# Fitting a minibinder to a c-type heme family protein

How does a small helical protein grip a surface that mixes charge with grease? On this c-type heme family protein from Vaginella massiliensis, a glutamate-rich helix lies beside aliphatic and aromatic side chains, and a binder has to accommodate both.

Target sequence: MRMFLYFLPLLYFLFISCSTEKRSQTFEEEEMEELHTIGDSLANKAQLVLLKKLTSAIEKNGTAYAISFCNTKAIALNDSLSDAYQVKISRITDQPRNIDNLIHSYLDKQMYESFRDNPKLYDTITQNNHTYVYYKRINMALPTCIRCHGVVGEDIHHSTQKTLRTYYPQDQATGYKLNDYRALWKIEFEKKF

Starting 63-residue binder: DAIAKSRERRRKLREAAKKRGFSEEVILKLETLDFQTRHALKQGNPEGAEVFAKKMKEEIEKN

Folding the sequences together gives this model.
């Protein structure tokens, strides 16, 4: 009887260890499912706010003015949203208009290529040691996008080209067609505080 | 199942917030802060959780 009681604690320890590992995997899966949903909502909000401000700028003073507006305001807008939601919201691309959006990390590069290789991949959530990271595809979804990102000399008006050369002398974000893969929304959630 | 339970929690929180007249923008802020609060508690960081909980309270008081 005493020897049986000592074996019970040892076996219970093994079951607790297995249960803890399985519970930990379920907990992480549950969190990533919830963050996938929150990330989608945040990316849609960020896209809506940016498009609304961009459209308003175009309507007010045309496409060339909208280029200067984006140069001075677009990253600040992402920073304001990041503060409001207590996450990090950014955009990444291998063909930046604003160089600050250039791909910086191995994870970002791998995910950017994965979306390129899989045209039907709309969004995903993944992680590294420090963060959960949500990515959402940005395509050239509207004809209006092509007025700033299309073929120089065909889609982009001369006044807009002049403004692009002034504010973005290193611009790599032209030559796009409707529905082309443009960029990713990136939303980072801290795992550790 | 744990994923179904998590979806149900989110749905209930959204419905309660809608009943209080919060906008979708405020609901999204509250959902994000609620997640971060719960995550900090699960990580054994009640001080971090309190920071996020205070931000939730401030957001509710603004609206």
């Amino acid at each position: 009887m005493r020897m049986f009681l000592y074996f019970l604690p040892l076996l219970y320890f093994l079951f607790i260890s297995c249960s803890t590992e399985k519970r930990s995997q379920t907990f992480e899966e549950e969190e990533m499912e919830e963050l996938h949903t929150i990330g989608d909502s945040l990316a849609n909000k960020a896209q809506l706010v940016l498009l609304k401000k961009l459209t308003s700028a175009i309507e007010k003073n045309g496409t060339a003015y909208a280029i200067s507006f984006c140069n001075t305001k677009a990253i600040a807008l992402n920073d304001s949203l990041s503060d409001a939601y207590q996450v990090k919201i950014s955009r990444i691309t291998d063909q930046p208009r604003n160089i600050d959006n250039l791909i910086h990390s191995y994870l970002d590069k791998q995910m950017y290529e994965s979306f390129r290789d899989n045209p039907k991949l709309y969004d995903t959530i993944t992680q590294n040691n420090h963060t959960y990271v949500y990515y959402k595809r940005i395509n050239m979804a509207l004809p209006t996008c092509i007025r700033c990102h299309g073929v120089v000399g065909e889609d982009i008006h001369h006044s807009t080209q002049k403004t692009l050369r002034t504010y973005y002398p290193q611009d790599q974000a032209t030559g796009y067609k409707l529905n082309d893969y443009r960029a990713l929304w990136k939303i980072e959630f801290e795992k550790k505080f | 199942d744990a994923i179904a339970k998590s979806r149900e929690r989110r749905r209930k929180l959204r419905e309660a917030a809608k009943k209080r007249g919060f906008s979708e923008e405020v609901i999204l802020k509250l959902e994000t802060l609620d997640f971060q609060t719960r995550h900090a508690l699960k990580q054994g960081n009640p001080e971090g959780a309190e920071v996020f909980a205070k931000k939730m309270k401030e957001e509710i008081e603004k609206n």

All structures and binding outcomes here are computational estimates, and none has been measured.

The binder's first helix meets the target's Glu30, Glu33 and Thr37. Its second runs from the target's Lys45 and Tyr85, past Ile38, to Phe27, and its third reaches Gln86 and Phe193. Each candidate mutates the baseline, the best binder so far.

## 1. Positions 7, 42 and 52

Does the candidate with Arg7 to Glu, Lys42 to Leu and Phe52 to Gly show enhanced affinity over the baseline? No, predicted affinity is greatly diminished.

In the baseline, Arg7 forms a salt bridge with the target's Glu33, Lys42 rests against its Phe27, and Phe52 against its Gln86 and Phe193. The candidate has no reliable modelled pose, but charge reversal beside an acid and loss of an aromatic ring are plausible costs.

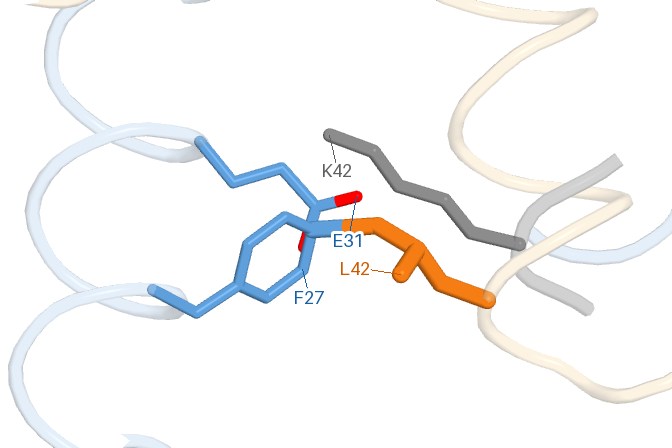
Lys42 to Leu near the target's Phe27 and Glu31, with the old side chain gray, the new one orange and target residues blue. Only one of the repeated predictions is pictured each time, with dashes for its possible hydrogen bonds; the text goes by what most predictions agree on, which may be fewer bonds.

## 2. Positions 28, 39 and 45

Can Leu28 to Tyr, His39 to Glu and Asn45 to Asp be regarded as beneficial? No, together they are predicted to be highly detrimental.

Leu28 nestles against the target's Ser41, Leu42 and Tyr85, His39 hydrogen-bonds to its Glu31 and Lys191 backbone, and the loop residue Asn45 grazes its Phe193. No convincing pose emerges. Tyrosine may be too bulky, and Glu39 may repel the target's Glu31.

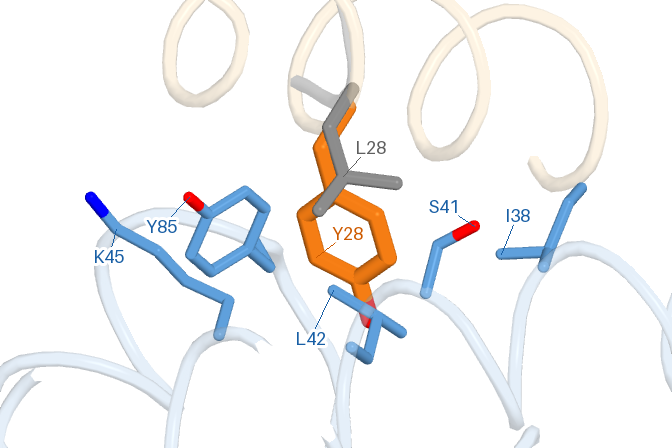
Leu28 to Tyr, laid onto the earlier pose, near the target's Ser41, Leu42 and Tyr85.

## 3. Positions 7, 35 and 52

Would Arg7 to Lys, Phe35 to Asn and Phe52 to Leu make a stronger or a weaker binder? Weaker, the prediction suggests.

Phe35 covers the target's Glu31, Glu34, Leu35 and Ile38. Small, polar asparagine probably covers that patch poorly, while the other mutations keep their charge or greasiness but change shape. The binder's placement is uncertain, so these explanations are tentative.

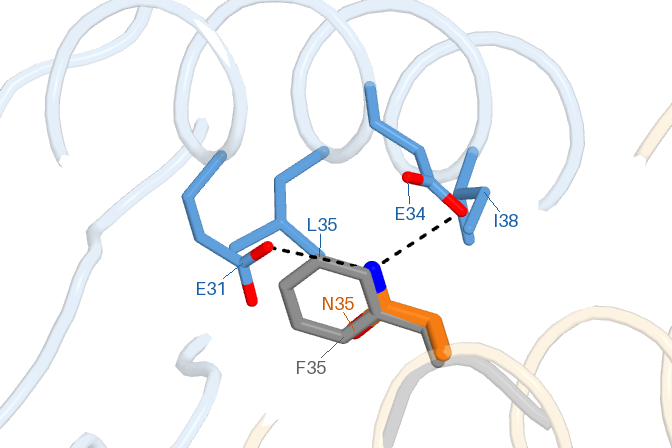
Phe35 to Asn beside the target's Glu31, Glu34, Leu35 and Ile38.

## 4. Positions 7 and 28

Suppose Arg7 to Thr and Leu28 to Phe were present. Would this become a poorer binder? Yes, a much poorer one is predicted.

Threonine cannot replace the salt bridge to the target's Glu33, and a rigid ring may not fit where leucine meets its Leu42 and Tyr85. Either could explain why no dependable pose appears.

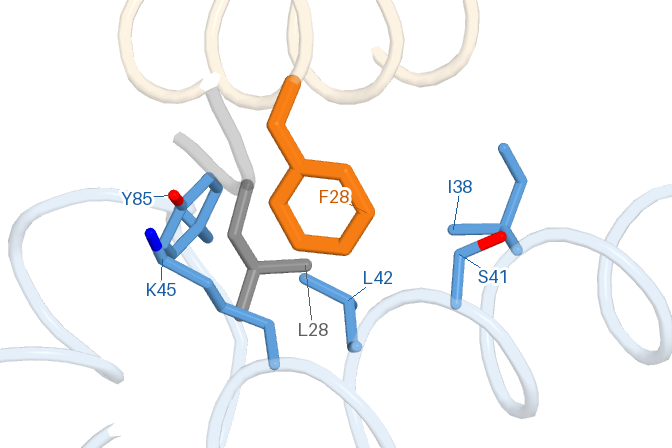
Leu28 to Phe near the target's Ser41, Leu42 and Tyr85.

## 5. Positions 35, 39 and 45

What happens to binding with Phe35 to Met, His39 to Gln and Asn45 to Gln? It likely goes down, according to the prediction.

Both rings in the middle of the second helix give way to flexible chains. Glutamine may not reproduce the packing of His39 against the target's Glu31, Lys191 and Phe193, but without a trustworthy pose no mutation can be singled out.

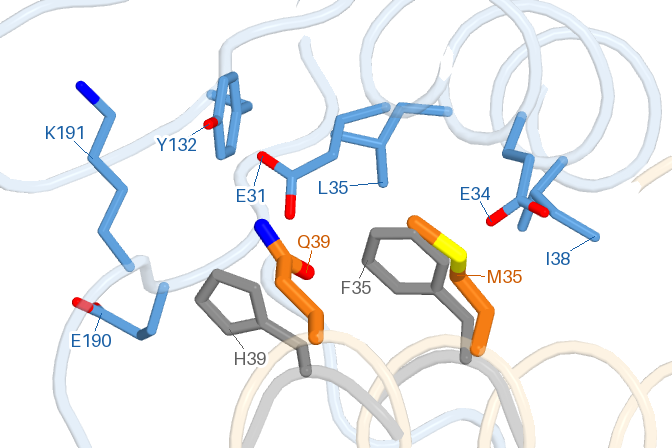
His39 to Gln and Phe35 to Met near the target's Glu31, Ile38 and Lys191.

## 6. Position 48

Does the Gly48 to Ala candidate show enhanced affinity over the baseline? Yes, predicted affinity is greatly enhanced.

Gly48, in the third helix, has no lasting contact with the target. Alanine's methyl group packs against the target's Phe193, although the binder's Phe52 loses touch with Gln86. The gain belongs to this lone mutation, probably through added nonpolar contact and alanine's greater preference for helices. Ala48 joins the baseline.

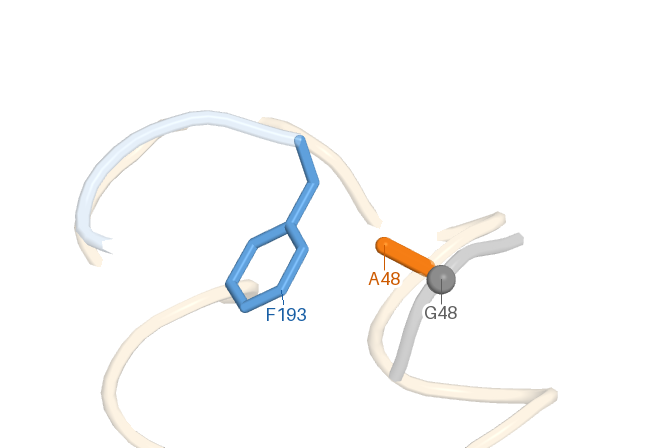
Gly48 to Ala beside the target's Phe193.

## 7. Positions 28, 29 and 35

Can Leu28 to Phe, Lys29 to Glu and Phe35 to Trp be regarded as beneficial? No, the set is computed to be severely detrimental.

Lys29 lies against the target's Ala84 and Tyr85, and glutamate shortens that side chain and reverses its charge. Larger rings at 28 and 35 may also crowd the target's helix, though no credible pose is available to check this.

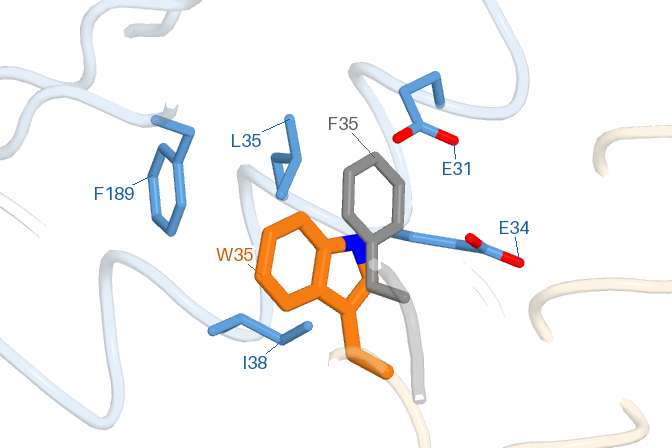
Phe35 to Trp near the target's Leu35, Ile38 and Phe189.

## 8. Positions 2, 35 and 39

Would Ala2 to Gly, Phe35 to Met and His39 to Met make a stronger or a weaker binder? Stronger, it seems from the prediction.

Position 2 only brushes the target's Glu30, before and after. Met35 keeps the packing partners of Phe35. Met39 gives up histidine's hydrogen bonds, but still lies against the target's Glu31, Lys191 and Phe193 and now reaches Tyr132. The binder's Gln43 also gains a hydrogen bond to the Phe193 backbone.

Flexible, nonpolar chains may fit this region well. Yet Met35 also appears in candidate 5, so it is no guarantee of improvement. All three mutations carry forward.

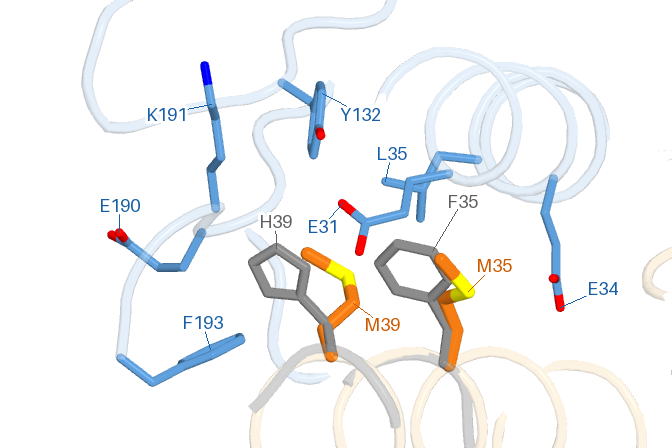
His39 to Met and Phe35 to Met near the target's Glu31, Leu35, Tyr132 and Phe193.

## 9. Positions 6, 32 and 39

Suppose Ser6 to Leu, Thr32 to Phe and Met39 to His were present. Would this become a poorer binder? Yes, far poorer in the model.

Leu6 trades serine's hydrogen bond to the target's Glu34 for packing on Glu30 and Glu34. Phe32 presses against the target's Ile38, Val87 and Phe189, where threonine hardly makes contact. His39 hydrogen-bonds to the target's Glu31 and Glu34 but leaves Tyr132, Lys191 and Phe193, and the binder's Glu25 loses its salt bridge to Lys45. The new ring at 32 may wedge the partners out of alignment.

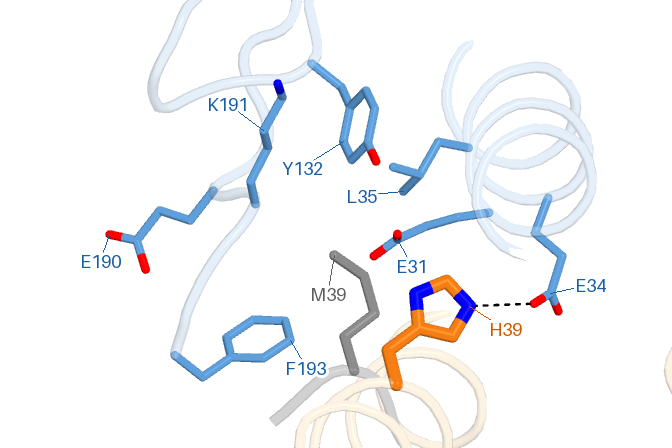
Met39 to His near the target's Glu31, Glu34, Tyr132 and Phe193.

## 10. Positions 25, 36 and 42

What happens to binding with Glu25 to Lys, Gln36 to Glu and Lys42 to His? It is expected to fall sharply.

The binder adopts a different pose. Lys25 loses the salt bridge to the target's Lys45, plausibly through repulsion. Glu36 hydrogen-bonds to the target's Tyr85 instead of its Gln86 backbone, and His42 leaves its Phe27 for Glu31, Leu35 and Lys192. These new contacts apparently fail to compensate.

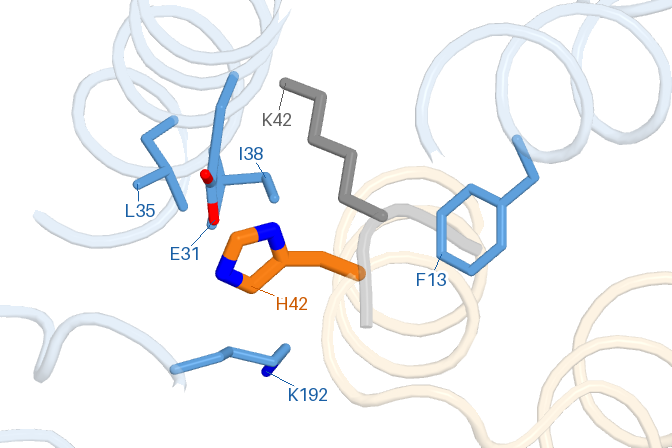
Lys42 to His, with the old binder laid onto the new pose, near the target's Glu31, Leu35 and Lys192.

## 11. Positions 42 and 54

Does the candidate with Lys42 to Arg and Lys54 to Glu show enhanced affinity? Yes, modelled affinity is enhanced.

Arg42 keeps the contact with the target's Phe27 and adds salt bridges to its Glu30 and Glu31, a natural role for arginine's broad, charged tip. Position 54 makes no steady contact with either side chain. Arginine offers the more visible explanation, but the two are not tested separately. Both enter the baseline.

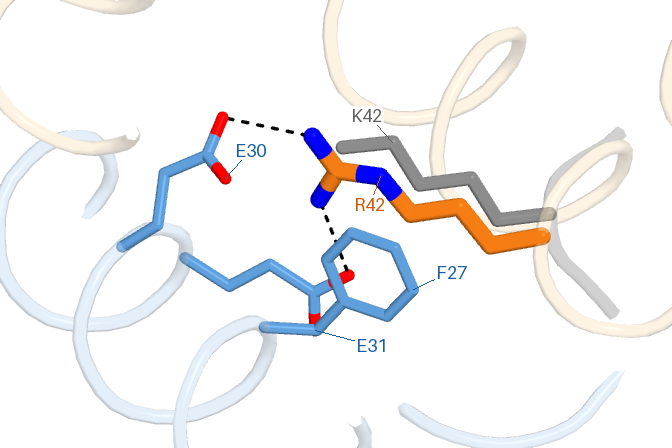
Lys42 to Arg beside the target's Phe27, Glu30 and Glu31.

## 12. Positions 25 and 36

Can Glu25 to Asp and Gln36 to Leu be regarded as beneficial? No, they are predicted to be inconsequential, and the baseline stays.

Asp25 preserves the salt bridge to the target's Lys45. Leu36 loses the hydrogen bond to its Gln86 backbone and only skims the surface. The binder's Arg10 gains a salt bridge to the target's Glu34 while Arg38 and Arg42 each lose one, so gains and losses may cancel.

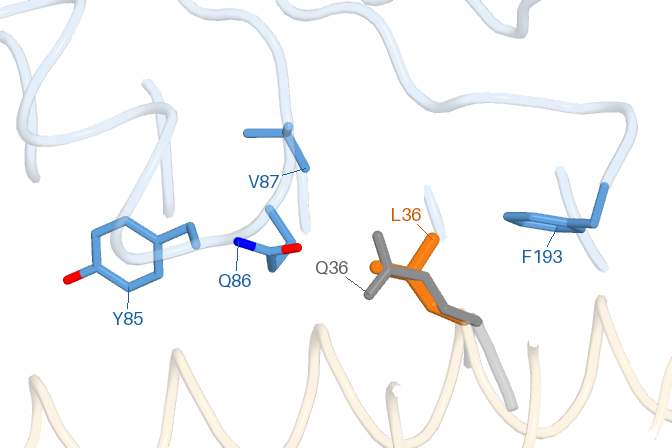
Gln36 to Leu near the target's Tyr85, Gln86 and Phe193.

## 13. Positions 28, 29 and 43

Would Leu28 to Ile, Lys29 to Arg and Gln43 to Arg make a stronger or a weaker binder? Neither; it is computed to be equivalent and is not kept.

Ile28 retains leucine's partners, suggesting that an aliphatic chain of this size fits. Arg29 touches the target's Ala84 as well as Tyr85. Arg43 gains a salt bridge to its Glu31, but binder positions 43 and 45 both lose hydrogen bonds to the Phe193 backbone, perhaps an even trade.

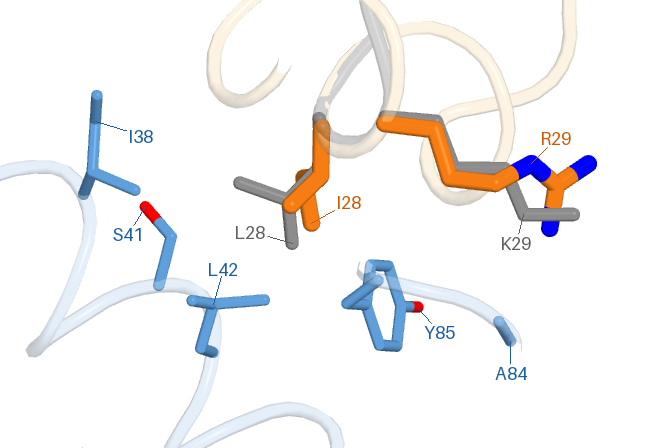
Leu28 to Ile and Lys29 to Arg near the target's Leu42, Ala84 and Tyr85.

## 14. Positions 25 and 31

Suppose the binder carried Glu25 to Asp and Glu31 to Gln. Would it bind more poorly? No, it is predicted to be about as good, leaving the baseline unchanged.

Asp25 again pairs with the target's Lys45, so charge seems to matter more than length here. Binder position 31 scarcely reaches the target's Ile38 either way. Arg9 and Arg10 gain salt bridges to the acidic helix, while Arg42 loses its bridge to the target's Glu30.

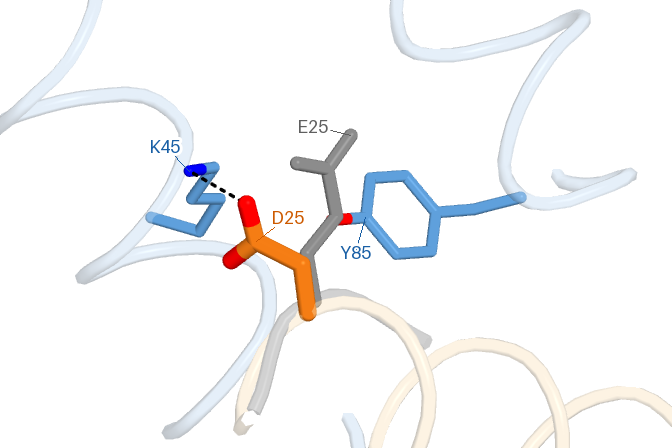
Glu25 to Asp near the target's Lys45 and Tyr85.

## 15. Positions 3 and 35

What happens to binding with Ile3 to Asp and Met35 to Lys? It likely drops steeply, the prediction says.

Ile3 lies against the target's Glu30 and Glu33, which could repel aspartate. Lys35 might seem suited to the neighboring glutamates, but it would also bring charge against the target's Leu35 and Ile38. No reliable pose settles the cause.

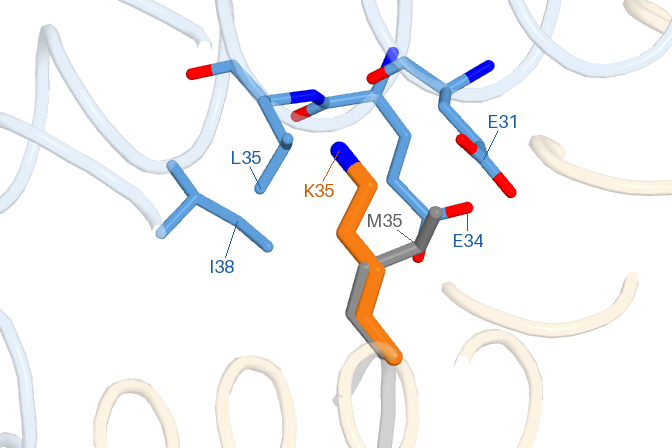
Met35 to Lys, laid onto the earlier pose, near the target's Glu31, Glu34, Leu35 and Ile38.

## What the target wants

Candidate 11 is the best overall, with a confidently modelled interface and far better predicted binding than the start. It carries Ala2 to Gly, Phe35 to Met, His39 to Met, Lys42 to Arg, Gly48 to Ala and Lys54 to Glu.

Final binder: DGIAKSRERRRKLREAAKKRGFSEEVILKLETLDMQTRMALRQGNPEAAEVFAEKMKEEIEKN

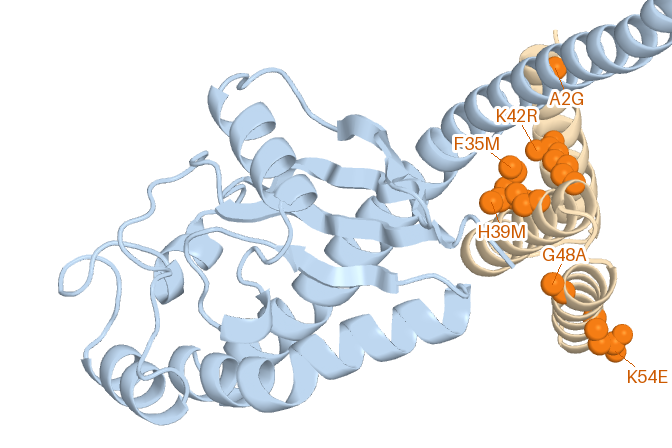
The final complex, with the target pale blue, the binder pale orange and side chains that differ from the start as orange spheres.

The predictions favor nonpolar packing of modest size: leucine or isoleucine at binder position 28, methionines at 35 and 39, and Ala48 with Phe52 against the target's Phe193. Only Ala48 is supported by a mutation made alone.

Around this core, they favor matched charges: Arg7, Arg38 and Arg42 facing the target's glutamates, and either acid at 25 facing its Lys45. They tend to disfavor aromatic rings at 28 or 32, tryptophan or a polar residue at 35, acids at 3, 7 or 39, and lysine at 25, although each of these warnings comes from mutations made in combination.